A minibinder against a zinc ribbon domain-containing protein

The target is a zinc ribbon domain-containing protein from the Terrabacteria group.

Target sequence: MKRLYRYVGPHDLRRLLDQPTPRCCIERPHDVRAWLEQSHRPGTTLYQVTVTFIIDGDERLWIADQRSEHVVCARGQAIYAAGEITFWLHQTQVDICEISNQSTGYCPEPGSWAVVTAVLERIGLPHPATWTVAYLFRRCQACETINLIKDDWFECAVCGVPLSEHWNFE

Starting binder: RIYRIRLSKPSELTLYDRDYEVLGIFDLEPSDDVELELGKDYVIVRVNGEEYEFDKDDVSMIYLRE

Co-folded model of the target and the binder:
């Protein structure tokens, strides 16, 4: 089942949309290397680079600098997936060596992998069989803090209140 | 996986963390035997047989600059 995630992070970060950082739509593996290399001086060889990614509502892969907000990469739109990708670049090869659903702005479920893998297969990017790091996200009902859950610990890190067993950003 | 780095000029290999802070800098010559080993939980830079290990989760970028 495909779920479209809306931005659920701090409202103030939407102001970054007035001066959006660059992004690139990836249609083939070469696009990754071309975009990454355009920002580097001659004589620089890239072996590994981590980027921010989103899958937009048209199932297109967009990447941006790792420090860019997912909401900026998505241009404020709802998305099918968001997280980080680490690319390994060797000769002409572009491989994904790490990929996660880490985005507190969109809090996507691990099940978004279904859309991610379909897009990566279509583009032809070699990738892991599933997330190399997966997060569950829960909003604390008491203090509204967004919690990242690893290792099945369902207590709010700020206030200690039990967290929902279900995704709760609607 | 182990990748051999071949150098035509004196070069600098730099590893950066997720905050773009330097984890390690290696000044290399074309005569150096340089390898990058990517494991499940580690990255190893090997220079002339000497190994320098990094936690893979810390390494965001690996660049070589002439």
């Amino acid at each position: 089942m495909k779920r479209l995630y809306r931005y659920v992070g701090p409202h103030d970060l939407r102001r970054l949309l007035d001066q959006p950082t660059p992004r690139c739509c990836i249609e083939r593996p070469h696009d990754v290397r071309a975009w990454l290399e355009q920002s580097h001086r001659p004589g620089t060889t890239l072996y590994q680079v981590t980027v921010t990614f989103i899958i937009d509502g048209d199932e297109r892969l967009w990447i941006a600098d790792q420090r860019s907000e997912h909401v900026v990469c998505a241009r404020g739109q709802a998305i099918y997936a968001a997280g980080e990708i680490t690319f390994w670049l060797h000769q002409t090869q572009v491989d994904i060596c790490e990929i996660s659903n880490q985005s507190t702005g969109y809090c996507p479920e691990p099940g978004s992998w279904a859309v991610v893998t379909a897009v990566l297969e279509r583009i032809g990017l070699p990738h892991p069989a599933t997330w190399t790091v997966a997060y569950l996200f829960r909003r604390c009902q008491a203090c509204e803090t967004i919690n990242l859950i690893k290792d099945d610990w369902f207590e709010c890190a700020v206030c200690g209140v039990p967290l929902s067993e279900h995704w709760n950003f609607e | 996986r182990i990748y051999r780095i071949r150098l035509s000029k004196p070069s600098e290999l730099t590893l950066y963390d997720r905050d773009y802070e330097v984890l390690g800098i290696f000044d290399l010559e074309p005569s150096d035997d340089v390898e990058l080993e990517l494991g499940k939980d580690y990255v190893i830079v090997r220079v002339n047989g000497e190994e320098y290990e990094f936690d893979k989760d810390d390494v965001s970028m690996i660049y070589l600059r002439e």

All structures and binding outcomes here are computed predictions, not measurements.

The first mutant changes Y to H at binder position 3 and V to T at position 43. Y3 lies against target W88 and H90 and hydrogen-bonds to W88, while V43 makes no lasting contact. Introducing these edits raises predicted affinity, and the mutant becomes the incumbent, the design on which further edits are made. H3 rests against target Y47 and W88, and T43 stays free. The smaller ring may fit better among these aromatics, though either edit could contribute.

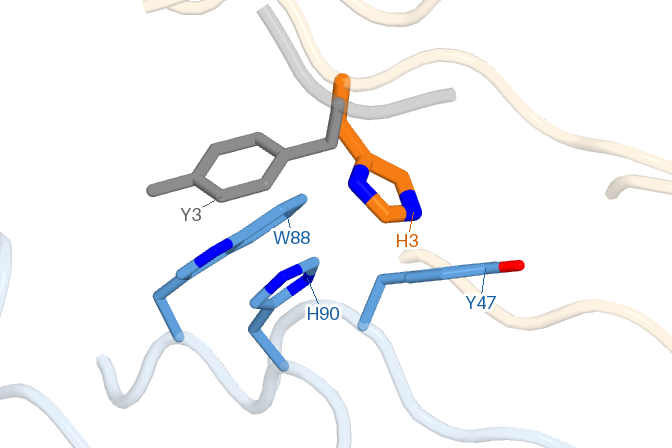
Y to H at position 3 near target Y47, W88 and H90, with the old side chain gray, the new one orange and target residues blue. Only one of the repeated predictions is pictured each time, with dashes for its possible hydrogen bonds; the description keeps to bonds found in a majority of the models.

The next mutant changes I to L at position 5 and L to F at 38, where the old residues touch target Y47 and W88 respectively. With these edits, modelled binding weakens, and the incumbent stays. Both keep their partners, but binder H3 and L36 lose Y47, and binder V59 loses its backbone hydrogen bond to target Q48. The altered shapes probably unsettle their neighbours.

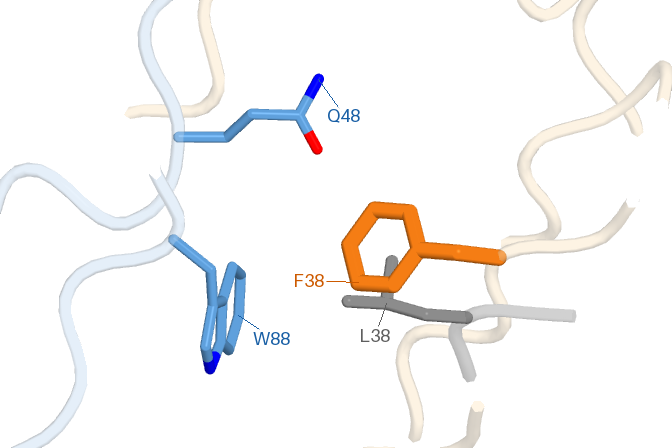
L to F at position 38, beside target Q48 and W88.

L to R at position 38 comes with M to L at 61, replacing side chains that meet target W88 and V49 respectively. The pair is predicted to hurt binding severely and is dropped. No reliable bound arrangement emerges. A charge in a nonpolar contact is a plausible cause, although the branched L61 may also fit poorly.

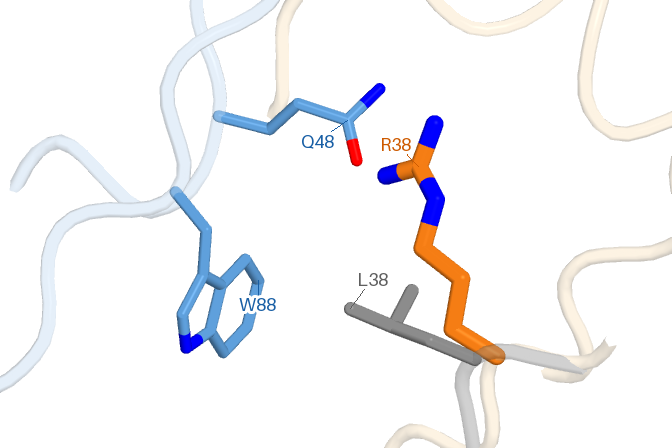
L to R at position 38, overlaid on the earlier design's pose near target Q48 and W88.

Y to D at position 20 is paired with K to E at 56. Y20 hydrogen-bonds to target D65 and touches R67, and K56 lies along target E98. This form is expected to perform worse than the incumbent and is set aside. Its placement is uncertain, but each edit puts an acid where a target acid was the partner, suggesting repulsion.

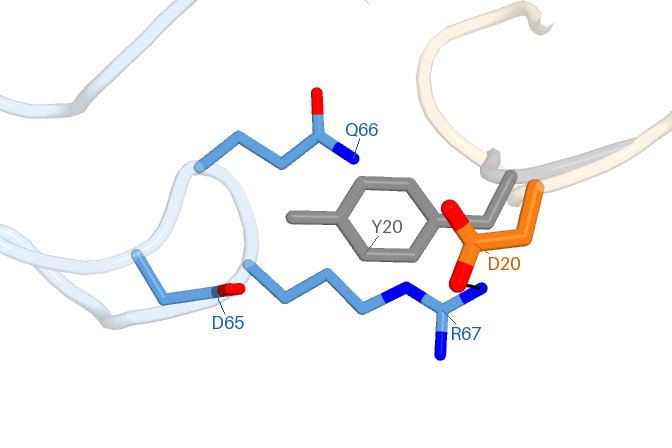
Y to D at position 20, near target D65, Q66 and R67.

Another mutant changes H to I at position 3, L to V at 36 and R to N at 65. H3 and L36 both touch target Y47 and W88, while R65 sits near the like-charged target R41. Compared with the incumbent, it shows a loss of predicted affinity and is not kept. The complex is poorly defined. Weaker coverage of the two aromatics may outweigh any relief of repulsion.

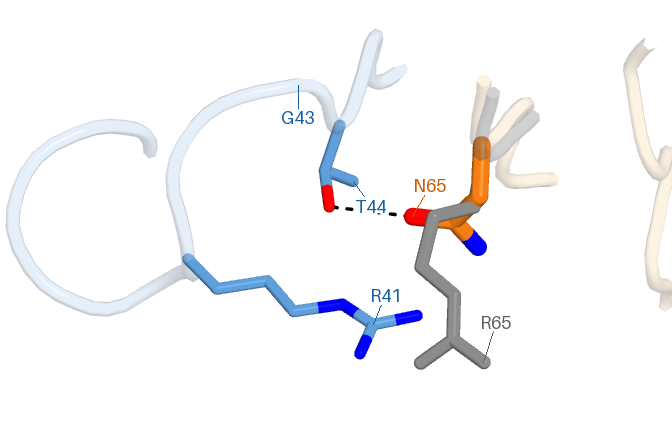
R to N at position 65, near target R41, G43 and T44.

I to A at position 5 and L to V at 38 shorten side chains that meet target Y47 and W88 respectively. Introducing them lowers computed affinity, so the incumbent stands. The binder finds no dependable position, perhaps because the shorter groups leave gaps beside the rings.

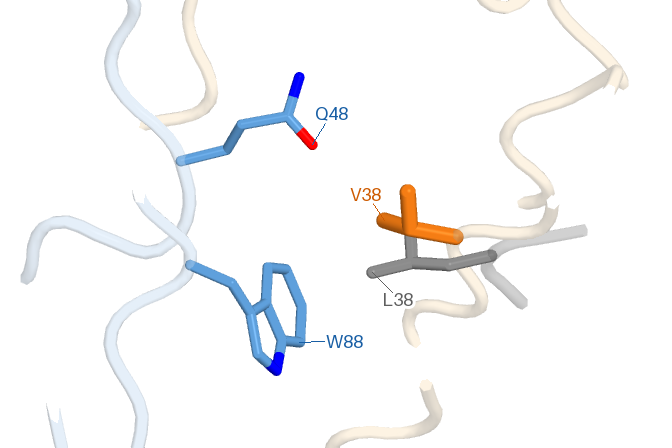
L to V at position 38, beside target Q48 and W88.

Y to W at position 20 accompanies E to D at 66. Y20 contacts target D65 and R67, and E66 forms a backbone hydrogen bond with target G43. With these edits, predicted binding weakens, and neither is retained. The bound geometry is unclear. Tryptophan lacks the hydroxyl that probably engages D65, though the other edit cannot be excluded.

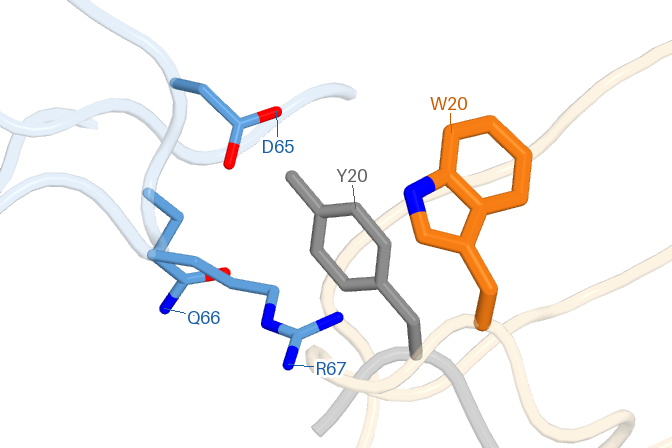
Y to W at position 20, near target D65, Q66 and R67.

Next come D to S at position 57 and Y to F at 63. D57 sits near the like-charged target E98, and Y63 lies against target T44 and L46. The pair is predicted to help binding and forms the new incumbent. S57 makes no lasting contact, F63 keeps both partners, and binder R65 settles against target R41. Relief of repulsion, a more nonpolar ring beside L46, or both could account for the gain.

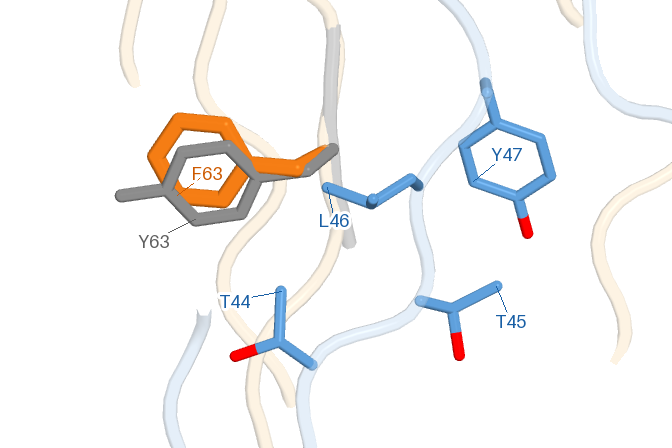
Y to F at position 63, alongside target T44, T45, L46 and Y47.

A further mutant changes L to A at position 13, K to F at 56 and E to K at 66. L13 touches target Y47, K56 forms a salt bridge with target E98, and E66 bonds to the backbone of target G43. This form performs far worse than the incumbent in the predictions and is discarded. No trustworthy complex appears. Lost coverage of Y47 and a nonpolar ring beside an acid are both possible causes.

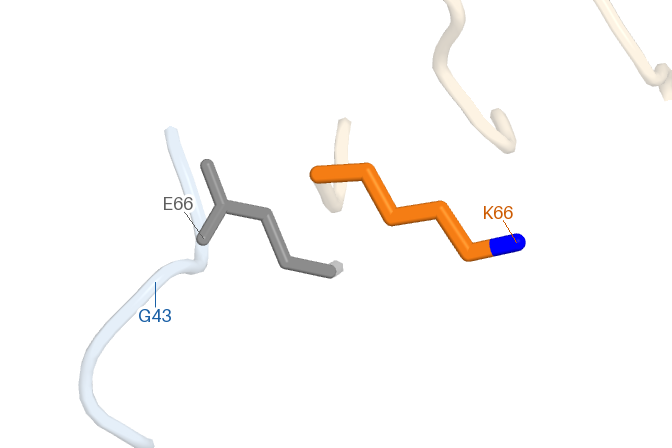
E to K at position 66, near target G43.

K to N at position 56 and L to Q at 64 replace the salt-bridge partner of target E98 and a residue bonded to the backbone of target T45. The mutant shows essentially no change in predicted affinity, and the incumbent remains. N56 only grazes E98, while Q64 keeps the backbone bond and hydrogen-bonds to target Y47. Binder R1 and L38 gain contact with target C97, and binder V59 loses its bond to target Q48. Gains and losses may cancel, or the salt bridge may matter little.

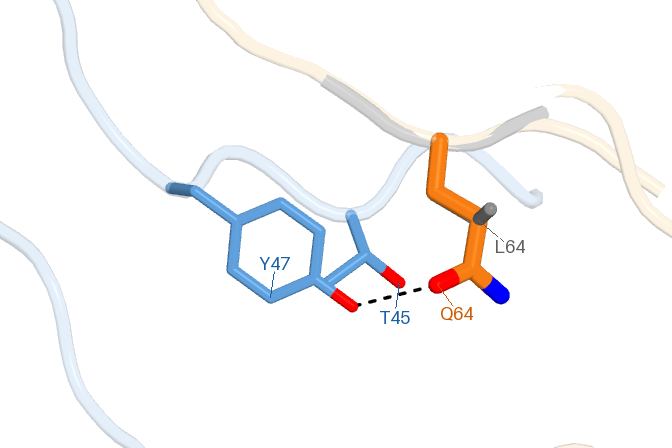
L to Q at position 64, beside target T45 and Y47.

H to Y at position 3 is combined with K to H at 56. In the incumbent, H3 touches target W88 and hydrogen-bonds to H90, while K56 pairs with target E98. Introducing these edits lowers modelled affinity, and they are left behind. Y3 touches both rings without the hydrogen bond, H56 trades the salt bridge for a hydrogen bond, and binder F63 loses target T44. The result fits a preference for histidine at 3 without isolating it.

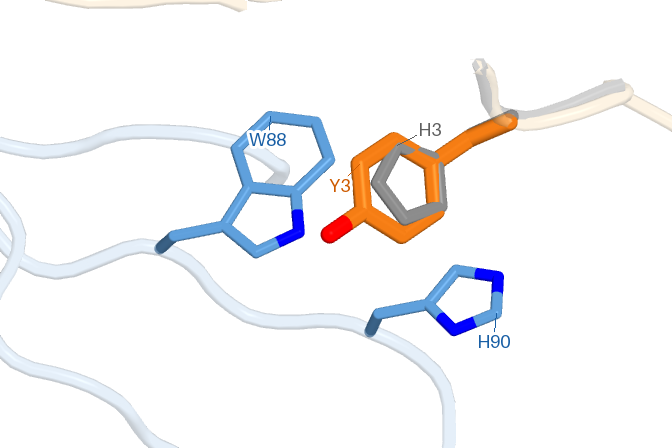
H to Y at position 3, beside target W88 and H90.

The next edits are L to Q at position 38, M to F at 61 and E to Y at 66, whose old residues contact target W88, V49 and G43 respectively. With them, computed binding weakens, and the incumbent is unchanged. Q38 adds a hydrogen bond to target Q48 and F61 still meets V49, but Y66 loses the backbone bond to G43 and binder S60 loses its bond to target Q66. The new polar contact apparently does not repay these losses.

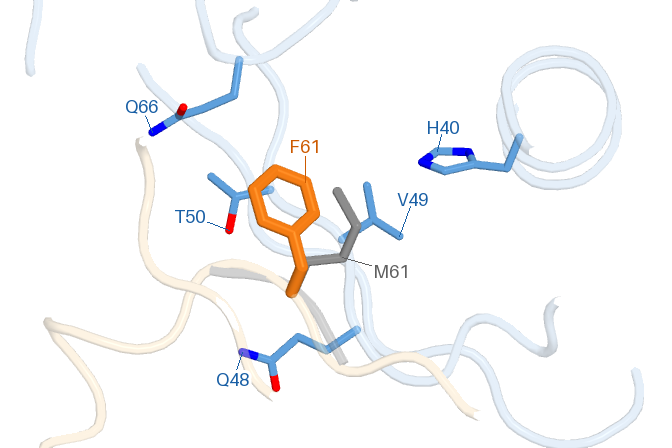
M to F at position 61, among target H40, Q48, V49, T50 and Q66.

R to D at position 6, Y to R at 16 and D to E at 55 alter residues with no persistent target contact. Together they are predicted to help binding, and all enter the incumbent. The new residues make no lasting contact either, so the interface offers no explanation.

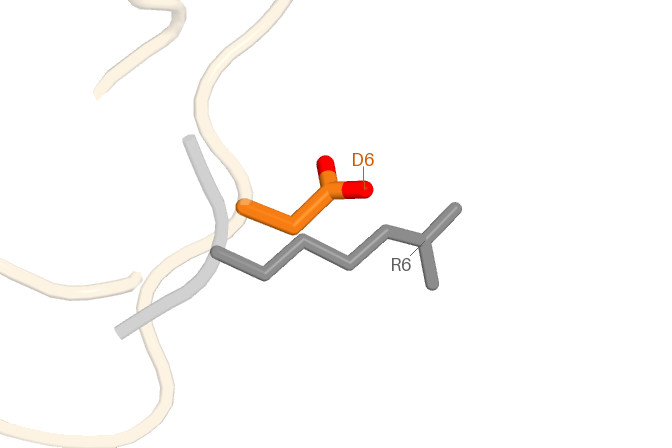
R to D at position 6, with no target residue close enough to draw.

S to D at position 8 and I to E at 25 likewise replace residues that do not engage the target. This form is expected to perform better than the incumbent and takes its place. Neither acid gains a partner. An effect on the binder's fold or overall charge is conceivable, but the contacts leave the gain unexplained.

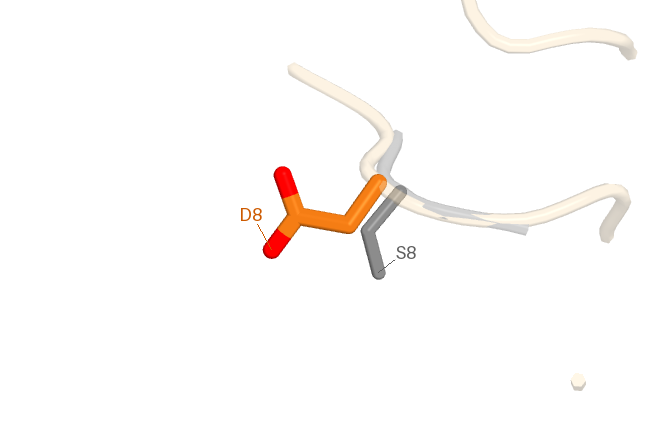
S to D at position 8, with no target residue near enough to show.

Another mutant changes L to S at position 64, R to T at 65 and E to L at 66. The old residues hydrogen-bond to target T45, T44 and G43 respectively, and L64 also touches Y47. It shows about the same predicted affinity as the incumbent and is not adopted. S64 keeps the backbone bond and hydrogen-bonds to Y47, T65 touches T44, and L66 scarcely reaches G43. Binder R1 gains a salt bridge to target D95, while backbone bonds to target Q48 and T50 disappear. This end of the binder seems to tolerate some exchange of contacts.

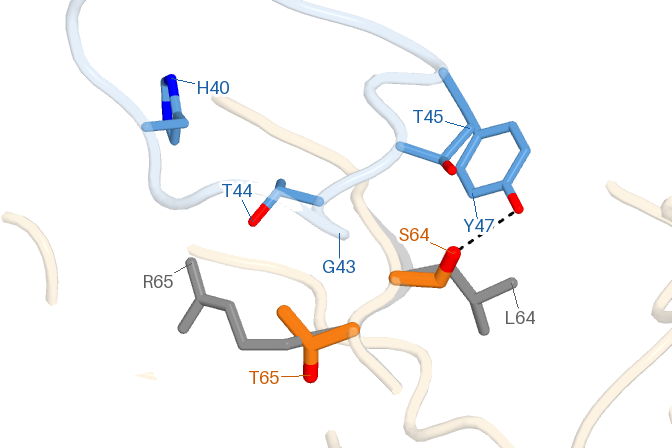
L to S at position 64 and R to T at 65, near target H40, G43, T44, T45 and Y47.

H to L at position 3 joins K to Y at 56 and L to W at 64. H3 meets target Y47, W88 and H90, K56 pairs with E98, and L64 contacts T45 and Y47. Introducing these edits sharply lowers predicted affinity, and the incumbent stays. The binder cannot be placed reliably. Tryptophan may crowd a site that accepts leucine, glutamine and serine, though the other edits also remove polar interactions.

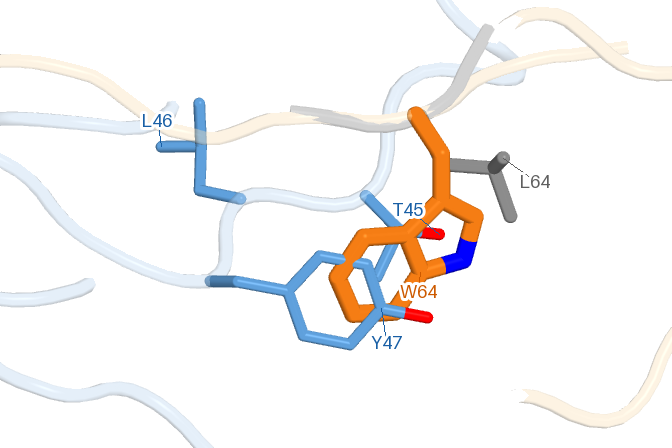
L to W at position 64, overlaid on the earlier design's pose near target T45, L46 and Y47.

L to A at position 13 and L to Y at 38 replace side chains resting against target Y47 and W88 respectively. With these edits, modelled binding weakens greatly, and both are rejected. No well-defined complex results. A gap beside Y47 and excess bulk beside W88 are plausible, and both mutants carrying A13 fare far worse.

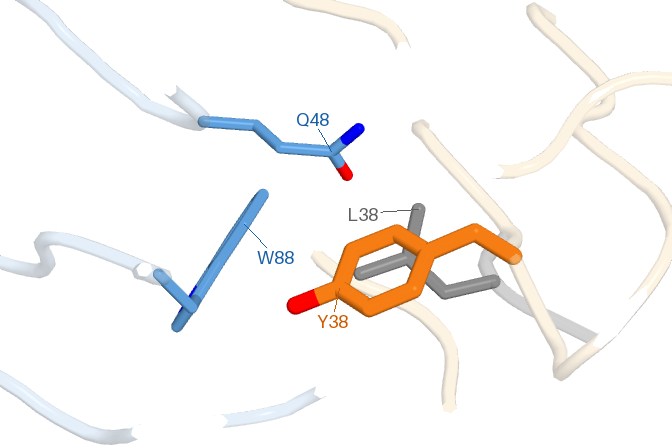
L to Y at position 38, overlaid on the earlier design's pose near target Q48 and W88.

The best design carries H3, D6, D8, R16, E25, T43, E55, S57 and F63. It is predicted to bind far better than the starting binder, with a confidently modelled interface.

Final binder: RIHRIDLDKPSELTLRDRDYEVLGEFDLEPSDDVELELGKDYTIVRVNGEEYEFEKSDVSMIFLRE

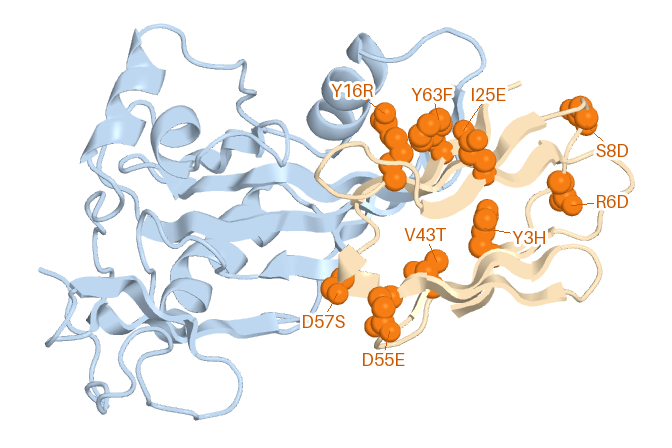
The whole final complex, with the target pale blue, the binder pale orange and side chains that differ from the start as orange spheres.

The predictions favor a binder that pairs its backbone with the target's exposed strand, using positions 59 to 66 against target G43 to T50. Along it, M61 and I62 supply nonpolar contacts and F63 covers target T44 and L46. Position 64 accepts leucine or a modest polar residue, whereas tryptophan appears risky.

Target Y47 and W88 seem to want closely fitted aliphatic side chains at binder positions 5, 13, 36 and 38, with histidine at 3 also reaching target H90. Every mutant that shrinks, enlarges or adds polarity to those aliphatic residues is predicted to bind worse, although none changes one position alone.

Around the edge, the favored design keeps Y20 for target D65, R18 for target E84, and lysine at 56 with a neutral residue at 57 near target E98. Acids facing D65 or E98 and aromatics at 56 are best avoided. Several added surface acids away from the interface accompany predicted gains, for reasons the contacts do not reveal.